The target is a bacterial deoxyuridine 5'-triphosphate nucleotidohydrolase (dUTPase), the enzyme that breaks down dUTP and so helps keep uracil out of DNA. The chain shown may be one domain of it.

Target sequence: MANDAIVQSDTHLAPNDPDGEPGAGEVGPLEMQVRQIDPDLALPAYAKPGDAGLDLRSTIDVTLDPGGGRALVPTGLAVAIPAGHAGFVLPRSGLALRSGVTVTNAPGLIDAGYRGELRVILANTDPHEAVEVKRGDRIAQLVVQRVAHVTLVPVDELSPSERGEGGFGHSGR

The binder is a minibinder of 69 residues, and it begins as this sequence.

Starting binder: PSEEEFDLLEEFLQYIDRQAQKALESGDKKKFKQFEKLSQEFIPFMNKPFDKEEFEKFKEKFEKIIKSN

Predicted complex (target, then binder):
């Protein structure tokens, strides 16, 4: 009798497998519904192929006072993040470095069930210079990422790992 | 607003958003739009120095929407 069942156990090497990096760029795009609360702003796009984040833009003009001045900035978008995924609202590196502006939303985590407008709390860390945010400015980025949902199993001690606990020789999984 | 005032205002905004979501899920598109408009009006207020009397007016508007048919 042939052992056909053994061959089918290799499905973990499919192109969509996260540890299969060469196939990551060939995965079909995940669709995400978006509602434009502000229809006059363009939909975000990835700036370059392979970019992780969609640029979020301000719908308003606002000035961030120096010394930690904060503002809530609407983006004019609501999204339906697909089940099994979450959104992360992150700073744009160029804005933070050049202007001293940071995103203070804690957490920047957007759950898959959230249907409200994406909004960003910006803070100006520069002690002296005000920062102007103008309508249409790119103020943050949205990263959509698959997330694991875990069941917690309480234990008194954690299992040993390859790095710790004296190397029980577990490798190659 | 102070850090504490901003947190209070953000908490109220979250409550508006939850009521908008509830209205959407129940198919009440009119209430959904009313809450959405209220949140849009509230955001500029959050970005200005805190004014307790104006905040009470927002809370009154909110309650009016809650009680509407």
């Amino acid at each position: 009798m042939a052992n056909d069942a053994i061959v089918q156990s290799d499905t973990h090497l499919a192109p969509n497998d996260p540890d299969g990096e060469p196939g990551a760029g060939e995965v079909g795009p995940l669709e995400m519904q978006v509602r434009q609360i502000d229809p006059d702003l363009a939909l975000p796009a990835y700036a370059k192929p392979g970019d992780a984040g969609l640029d979020l833009r301000s719908t308003i003009d606002v000035t961030l006072d120096p010394g930690g001045g904060r503002a809530l900035v609407p983006t004019g978008l609501a999204v339906a993040i697909p089940a099994g995924h979450a959104g992360f609202v992150l700073p744009r590196s160029g804005l933070a470095l050049r202007s001293g502006v940071t995103v203070t939303n804690a957490p920047g985590l957007i759950d898959a069930g959230y249907r409200g407008e994406l909004r960003v709390i910006l803070a100006n860390t520069d002690p002296h210079e005000a920062v102007e945010v103008k309508r249409g400015d790119r103020i943050a980025q949205l990263v959509v990422q698959r997330v694991a949902h875990v069941t917690l199993v309480p234990v008194d001690e954690l299992s040993p790992s390859e790095r710790g606990e004296g190397g029980f020789g577990h490798s190659g999984r | 607003p102070s850090e504490e005032e901003f947190d209070l205002l953000e908490e109220f905004l979250q409550y508006i958003d939850r009521q908008a979501q509830k209205a959407l899920e129940s198919g009440d598109k009119k209430k959904f739009k009313q809450f959405e408009k209220l949140s849009q009006e509230f955001i500029p207020f959050m970005n200005k120095p805190f004014d307790k009397e104006e905040f009470e007016k927002f809370k009154e508007k909110f309650e009016k929407i809650i009680k509407s048919n």

The site on the target combines strands and loops. The strands supply R35, V62, R70, A71, L72, P74, R119 and I121, and the loops add I37, I60, N105 and the run from G113 to E117. It is therefore a greasy surface studded with four arginines: R35, R70, R115 and R119.

The starting binder meets it with its first two helices. On helix 1, F6 lies against the target's R70 and I121, L13 against R119 and Q21 against R115, while D17 forms a salt bridge with R119. On helix 2, E36 pairs with R35, F32 also contacts R35, and I43 and M46 cover L72. N47 rests on A71 and hydrogen-bonds to the backbone of L72. K33 brings a positive charge close to R35, which is also positive.

All structures and outcomes here come from computer prediction; no assay has measured binding.

### Candidate 1: E3P and I43V

Both mutations are made in the starting binder, the first template. E3, near the start of helix 1, only grazes the target's R70. I43, on helix 2, contacts L72, P74 and R119.

The pair comes out ahead in the prediction and becomes the new template. P3 now makes a hydrogen bond to R70 through its own backbone, and V43 keeps L72 and P74 but gives up R119. Valine is still a greasy partner for L72 and P74, though the gain can't be divided between the two mutations.

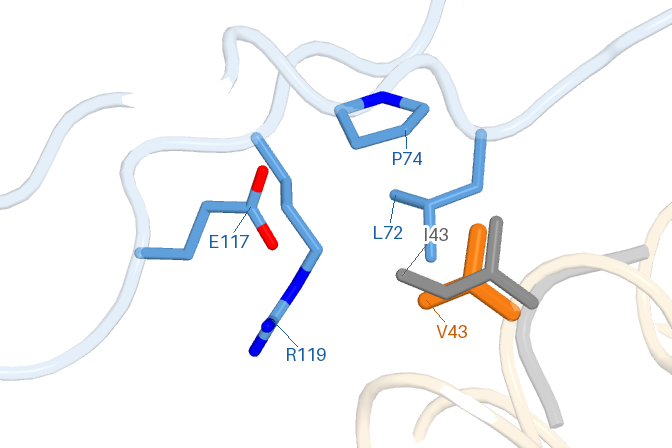
Close-up of I43V, with the old side chain in gray, the new one in orange and the target's L72, P74, E117 and R119 in blue. In every panel, a dashed line is a polar contact in that particular model; the text counts only contacts that most of the models share.

### Candidate 2: E10Y, L13I and Q21N

All three positions are on helix 1. E10 has a marginal contact with the target's I121, L13 sits on R119, and Q21 hydrogen-bonds through its side chain to the backbone of G113.

This candidate is expected to enhance affinity, and it replaces the template. Y10 covers L72 and I121, I13 reaches L72 as well as R119, and N21 bonds to the backbone of both G113 and R115 while resting on Y114. An aromatic ring probably suits greasy L72 and I121 better than a charged glutamate does, but the three mutations are not separated.

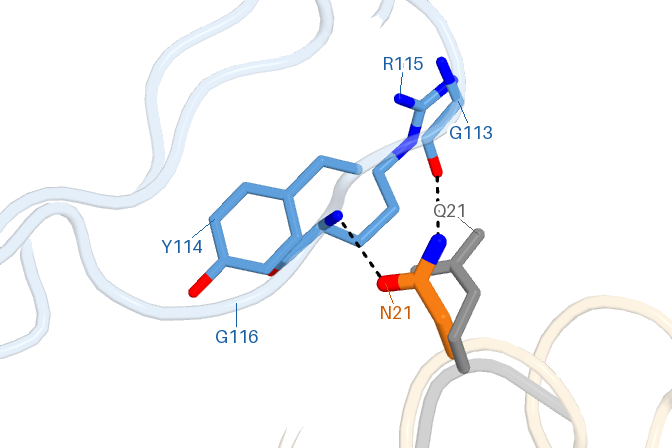
Close-up of Q21N beside the target's G113, Y114, R115 and G116.

### Candidate 3: F6I, F32W and N47Y

In the template, F6 covers the target's R70, A71 and I121. F32 lies at the edge of R35 and R115, and N47 sits on A71 while its side chain bonds to the backbone of L72.

The combination is expected to hurt badly, so the template stays. The model can't place any of the three new side chains with confidence, so there are no new contacts to interpret. The result doesn't show which mutation is responsible.

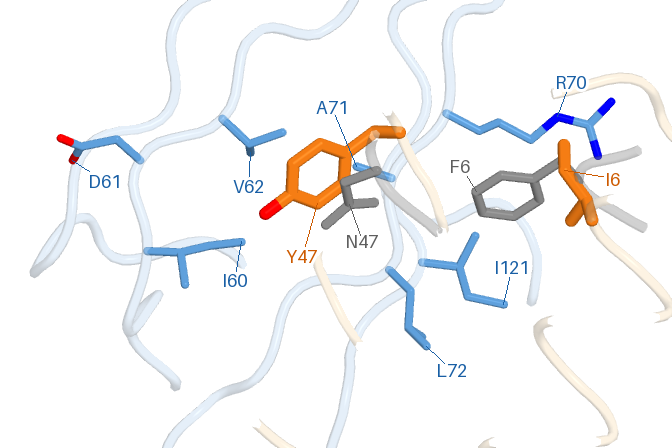
Close-up of N47Y and F6I, with the target's I60, D61, V62, R70, A71, L72 and I121.

### Candidate 4: D17N and N21V

D17 holds the target's R119 in a salt bridge. N21 bonds to the backbone of G113 and R115 and rests on Y114.

The prediction puts this candidate far behind, and the template is kept. N17 has only slight contact with Y114 and R119, V21 only slight contact with Y114, and the unchanged I13 loses R119. The likely reason is lost polar pairing: asparagine has no charge to offer R119, and valine's side chain can't hydrogen-bond.

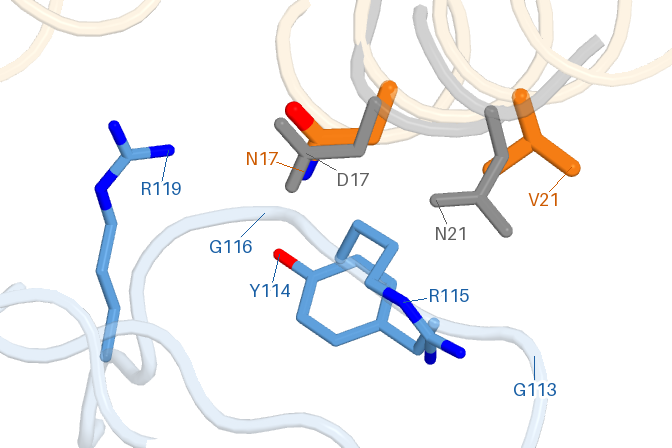
Close-up of N21V and D17N near the target's G113, Y114, R115, G116 and R119.

### Candidate 5: F6H and I13V

F6 again starts on the target's R70, A71 and I121, and I13 on L72 and R119.

Affinity is expected to drop sharply, and the template doesn't change. H6 keeps R70 but loses A71 and I121, V13 has only a weak hold on L72 and R119, and P3's backbone bond to R70 disappears. Histidine is more polar than phenylalanine, which probably makes it a poorer match for A71 and I121. The smaller valine may add to the loss.

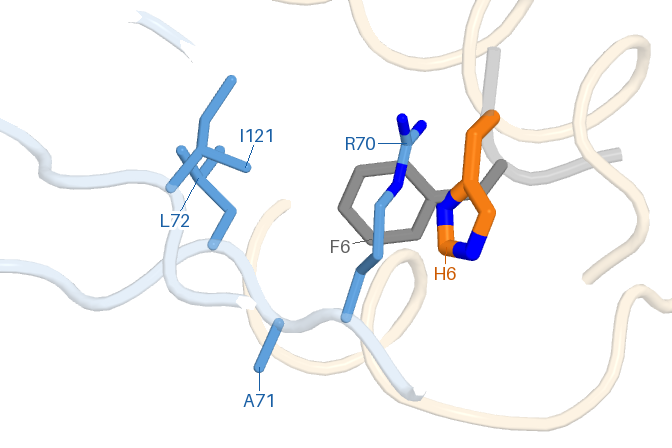
Close-up of F6H with the target's R70, A71, L72 and I121.

### Candidate 6: F6Y, N21D and Q40W

F6 and N21 have the template contacts already described. Q40, on helix 2, sits at the margin of the target's I37 and E117.

This one falls far behind in the prediction, and the template carries on. None of the three new side chains receives a reliable position, so the contacts offer no explanation. Tyrosine keeps the aromatic ring of phenylalanine, but its effect can't be told apart from those of D21 and W40.

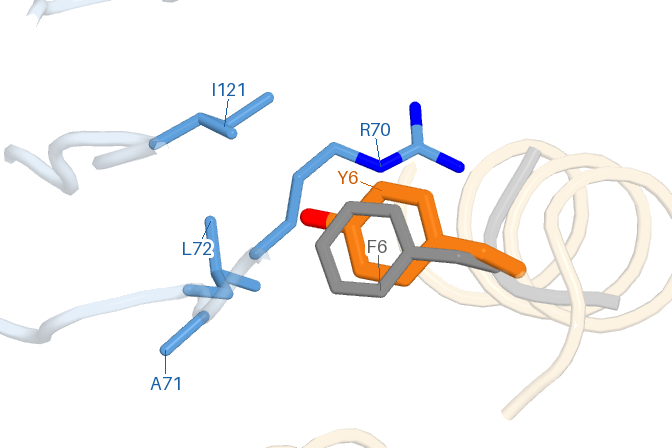
Close-up of F6Y with the target's R70, A71, L72 and I121.

### Candidate 7: F6I and Y10K

Here two neighbors on helix 1 change together: F6, on the target's R70, A71 and I121, and Y10, on L72 and I121.

The pair is expected to reduce affinity severely, and the template remains. I6 keeps only R70, and K10 has just a faint contact with N105 and I121. Nearby, P3's backbone bond to R70, D7's salt bridge with R70 and I13's contact with L72 are all lost. A charged lysine is probably a poor replacement for an aromatic ring against L72 and I121, though F6I may share the blame.

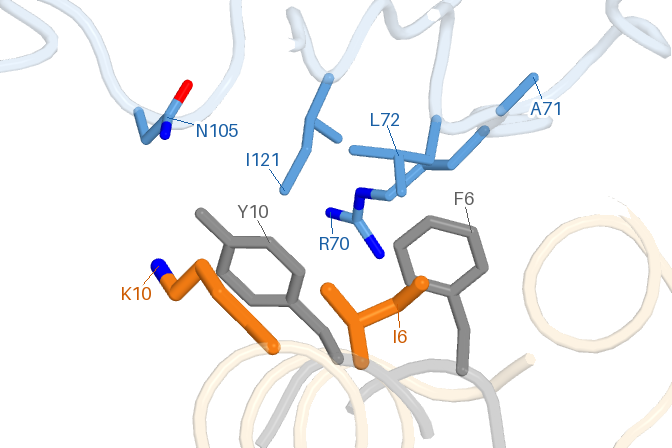
Close-up of F6I and Y10K with the target's R70, A71, L72, N105 and I121.

### Candidate 8: S26A, F32W and K48S

S26 and K48 have no steady contact with the target. F32 lies at the edge of R35 and R115.

The candidate is expected to help, and it becomes the template. Its contacts don't show why. W32 makes only light contact with R35, A26 and S48 touch nothing steadily, I13 no longer reaches R119, and V43 no longer reaches L72. The benefit belongs to the set of three.

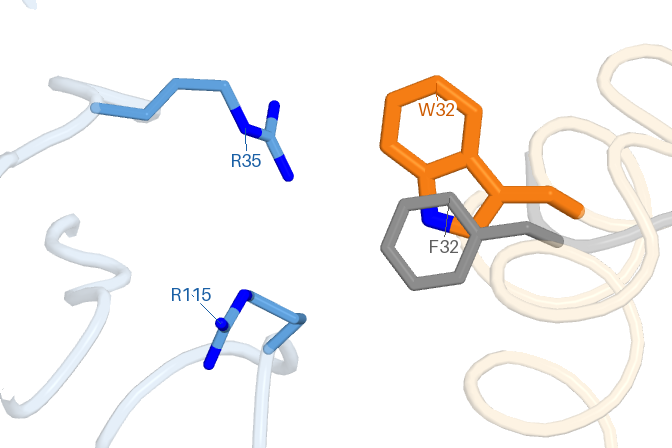
Close-up of F32W beside the target's R35 and R115.

### Candidate 9: E5Q, K64A and K67A

E5 is on helix 1, and K64 and K67 are on helix 3. None of them has a steady contact with the target.

Predicted affinity is about the same, and the template is retained. The new side chains make no steady contact either. Removing these charges together seems to matter little, plausibly because they lie away from the interface.

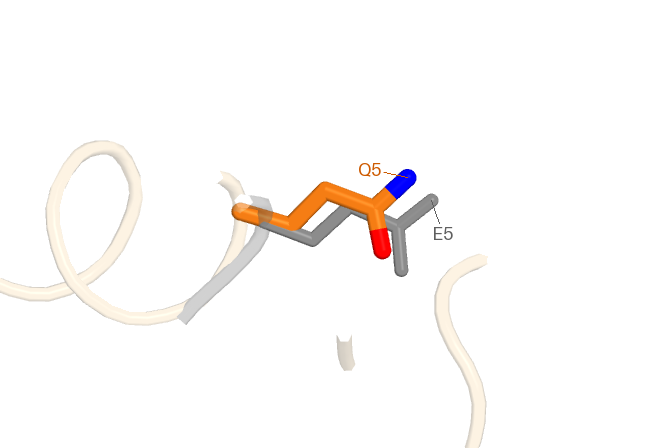
Close-up of E5Q, with no target residue close enough to be drawn.

### Candidate 10: P3S and N47D

P3 bonds to the target's R70 through its backbone. N47 sits on A71 and bonds through its side chain to the backbone of L72.

The pair comes out behind in the prediction, and the template holds. Yet S3 keeps the backbone bond and adds a side-chain bond to R70, D47 retains both of N47's contacts, and N21 gains Y114. The contacts don't account for the loss.

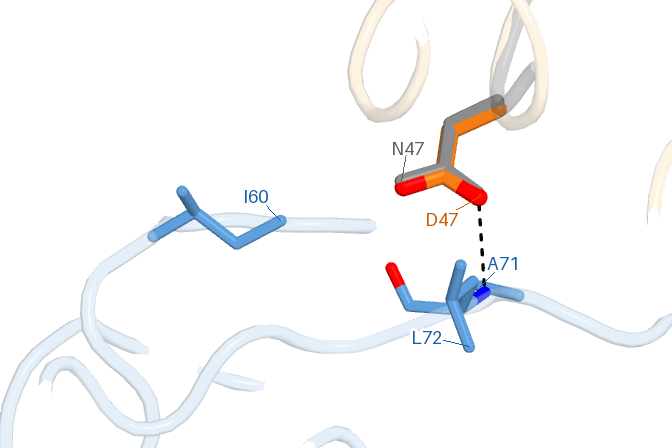
Close-up of N47D with the target's I60, A71 and L72.

### Candidate 11: F55Y and E60A

Both residues are on helix 3, and neither has a steady contact with the target.

The model expects almost no change in affinity, so the template is unchanged. Y55 and A60 remain without steady contacts, in keeping with positions that play little direct part in binding.

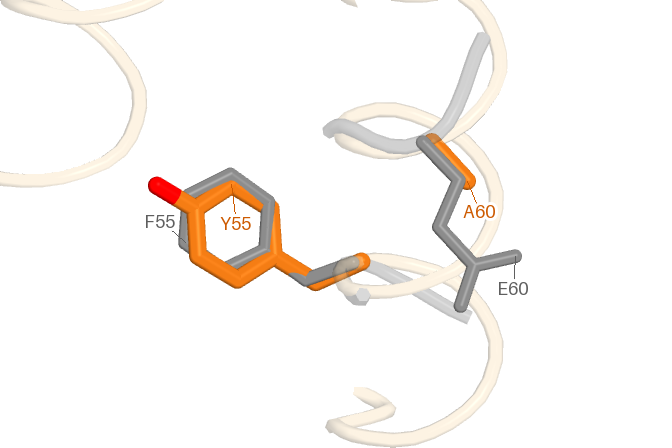
Close-up of F55Y and E60A, with no target residue close enough to be drawn.

### Candidate 12: S2T, E5Q and I13A

S2 and E5 have no steady contact with the target, while I13 covers L72.

This candidate is expected to hurt, and the template stays in place. A13 loses L72, T2 and Q5 still touch nothing steadily, and N47 gains V62. Alanine is probably too small to replace isoleucine's greasy contact, and I13A is the only one of the three mutations that removes a contact.

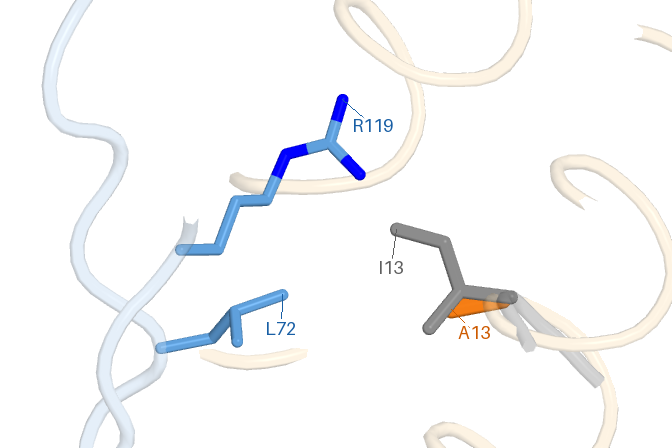
Close-up of I13A with the target's L72 and R119.

### Candidate 13: D7E and D17P

These two acids on helix 1 each form a salt bridge with a target arginine, D7 with R70 and D17 with R119.

Together the mutations are expected to weaken binding greatly, and the template is kept. The binder's pose shifts. E7 has no steady contact, P17 moves onto Y114, P3 loses its bond to R70, and F6 loses A71 and I121. F42 gains L72 and N47 gains V62. Proline has no charge to pair with R119, a likely part of the loss, but the shift blurs the separate effects.

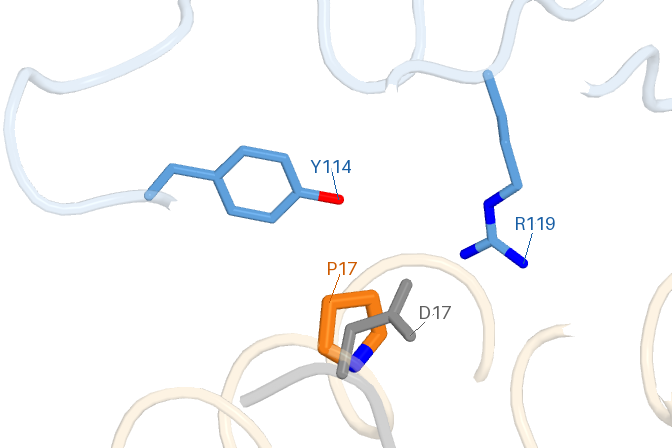
Close-up of D17P with the target's Y114 and R119.

### Candidate 14: E25D and F45L

E25, late in helix 1, only brushes the target's G113. F45, on helix 2, has no steady contact.

The pair comes out ahead in the prediction and becomes the template. Neither D25 nor L45 touches the target steadily. Instead, the unchanged N21 gains Y114 and W32 settles on R35. Those gains may contribute, but the contacts don't show how the mutations produce them.

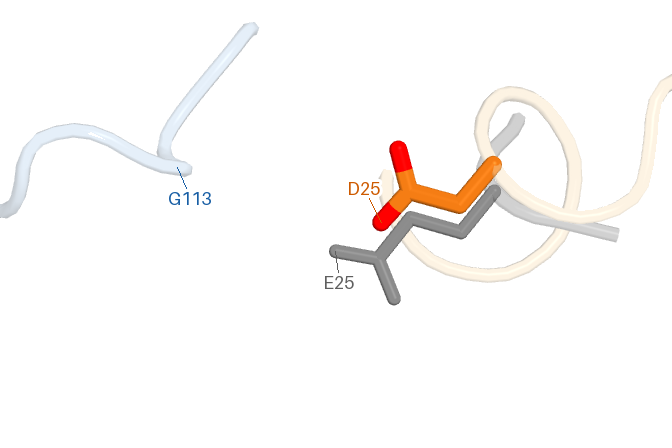
Close-up of E25D with the target's G113.

### Candidate 15: P3E and V43Y

P3 bonds to the target's R70 through its backbone, and V43 touches P74 and R119.

The prediction has this candidate behind, so the template stands. E3 keeps the backbone bond, Y43 keeps P74 but loses R119, and Q40 gains a hydrogen bond to E117. Tyrosine's extra size may suit this spot less well than compact valine, though P3E could also contribute.

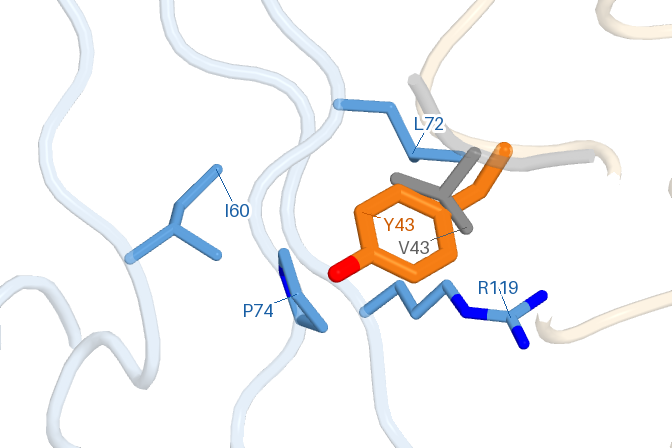
Close-up of V43Y with the target's I60, L72, P74 and R119.

### The best design and what the target wants

The best design overall is the template set by E25D and F45L, which also carries every earlier mutation that was kept. It is predicted to bind far better than the starting binder.

Final binder: PSPEEFDLLYEFIQYIDRQANKALDAGDKKKWKQFEKLSQEFVPLMNSPFDKEEFEKFKEKFEKIIKSN

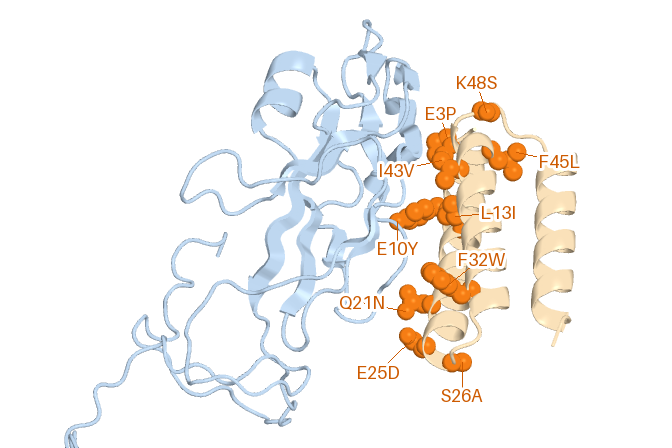
The whole final complex, with the target in pale blue, the binder in pale orange and the side chains that differ from the start as orange spheres.

The predictions favor a greasy, aromatic first helix on this target. F6 covers R70, A71 and I121, and every candidate that replaces it, with isoleucine, histidine or tyrosine, falls far behind, though always alongside other mutations. Y10 suits L72 and I121 better than a charged residue appears to. At position 13, isoleucine is favored over the smaller valine and alanine, again in combined changes.

The arginines call for acids. D7 pairs with R70, D17 with R119 and E36 with R35. Both candidates that replace D17 lose its salt bridge and fare much worse, while E36 is never tested. Position 21 favors asparagine, whose side chain bonds to the backbone of G113 and R115; valine and aspartate appear only in candidates that do much worse.

On helix 2, compact valine at position 43 seems favored over isoleucine and tyrosine, though position 3 changes with it both times, and N47 is worth keeping for A71 and L72. W32 is less certain, since it appears in one candidate that gains and one that fails badly. P3 is also favored, but its backbone bond can't be the whole reason, because serine and glutamate keep that bond in candidates that do worse.

The things to avoid are losing the acids that face arginines, shrinking or charging the greasy contacts, and changing F6. Positions away from the target are often tolerant, but not always neutral: some kept mutations touch nothing, and their benefit remains unexplained.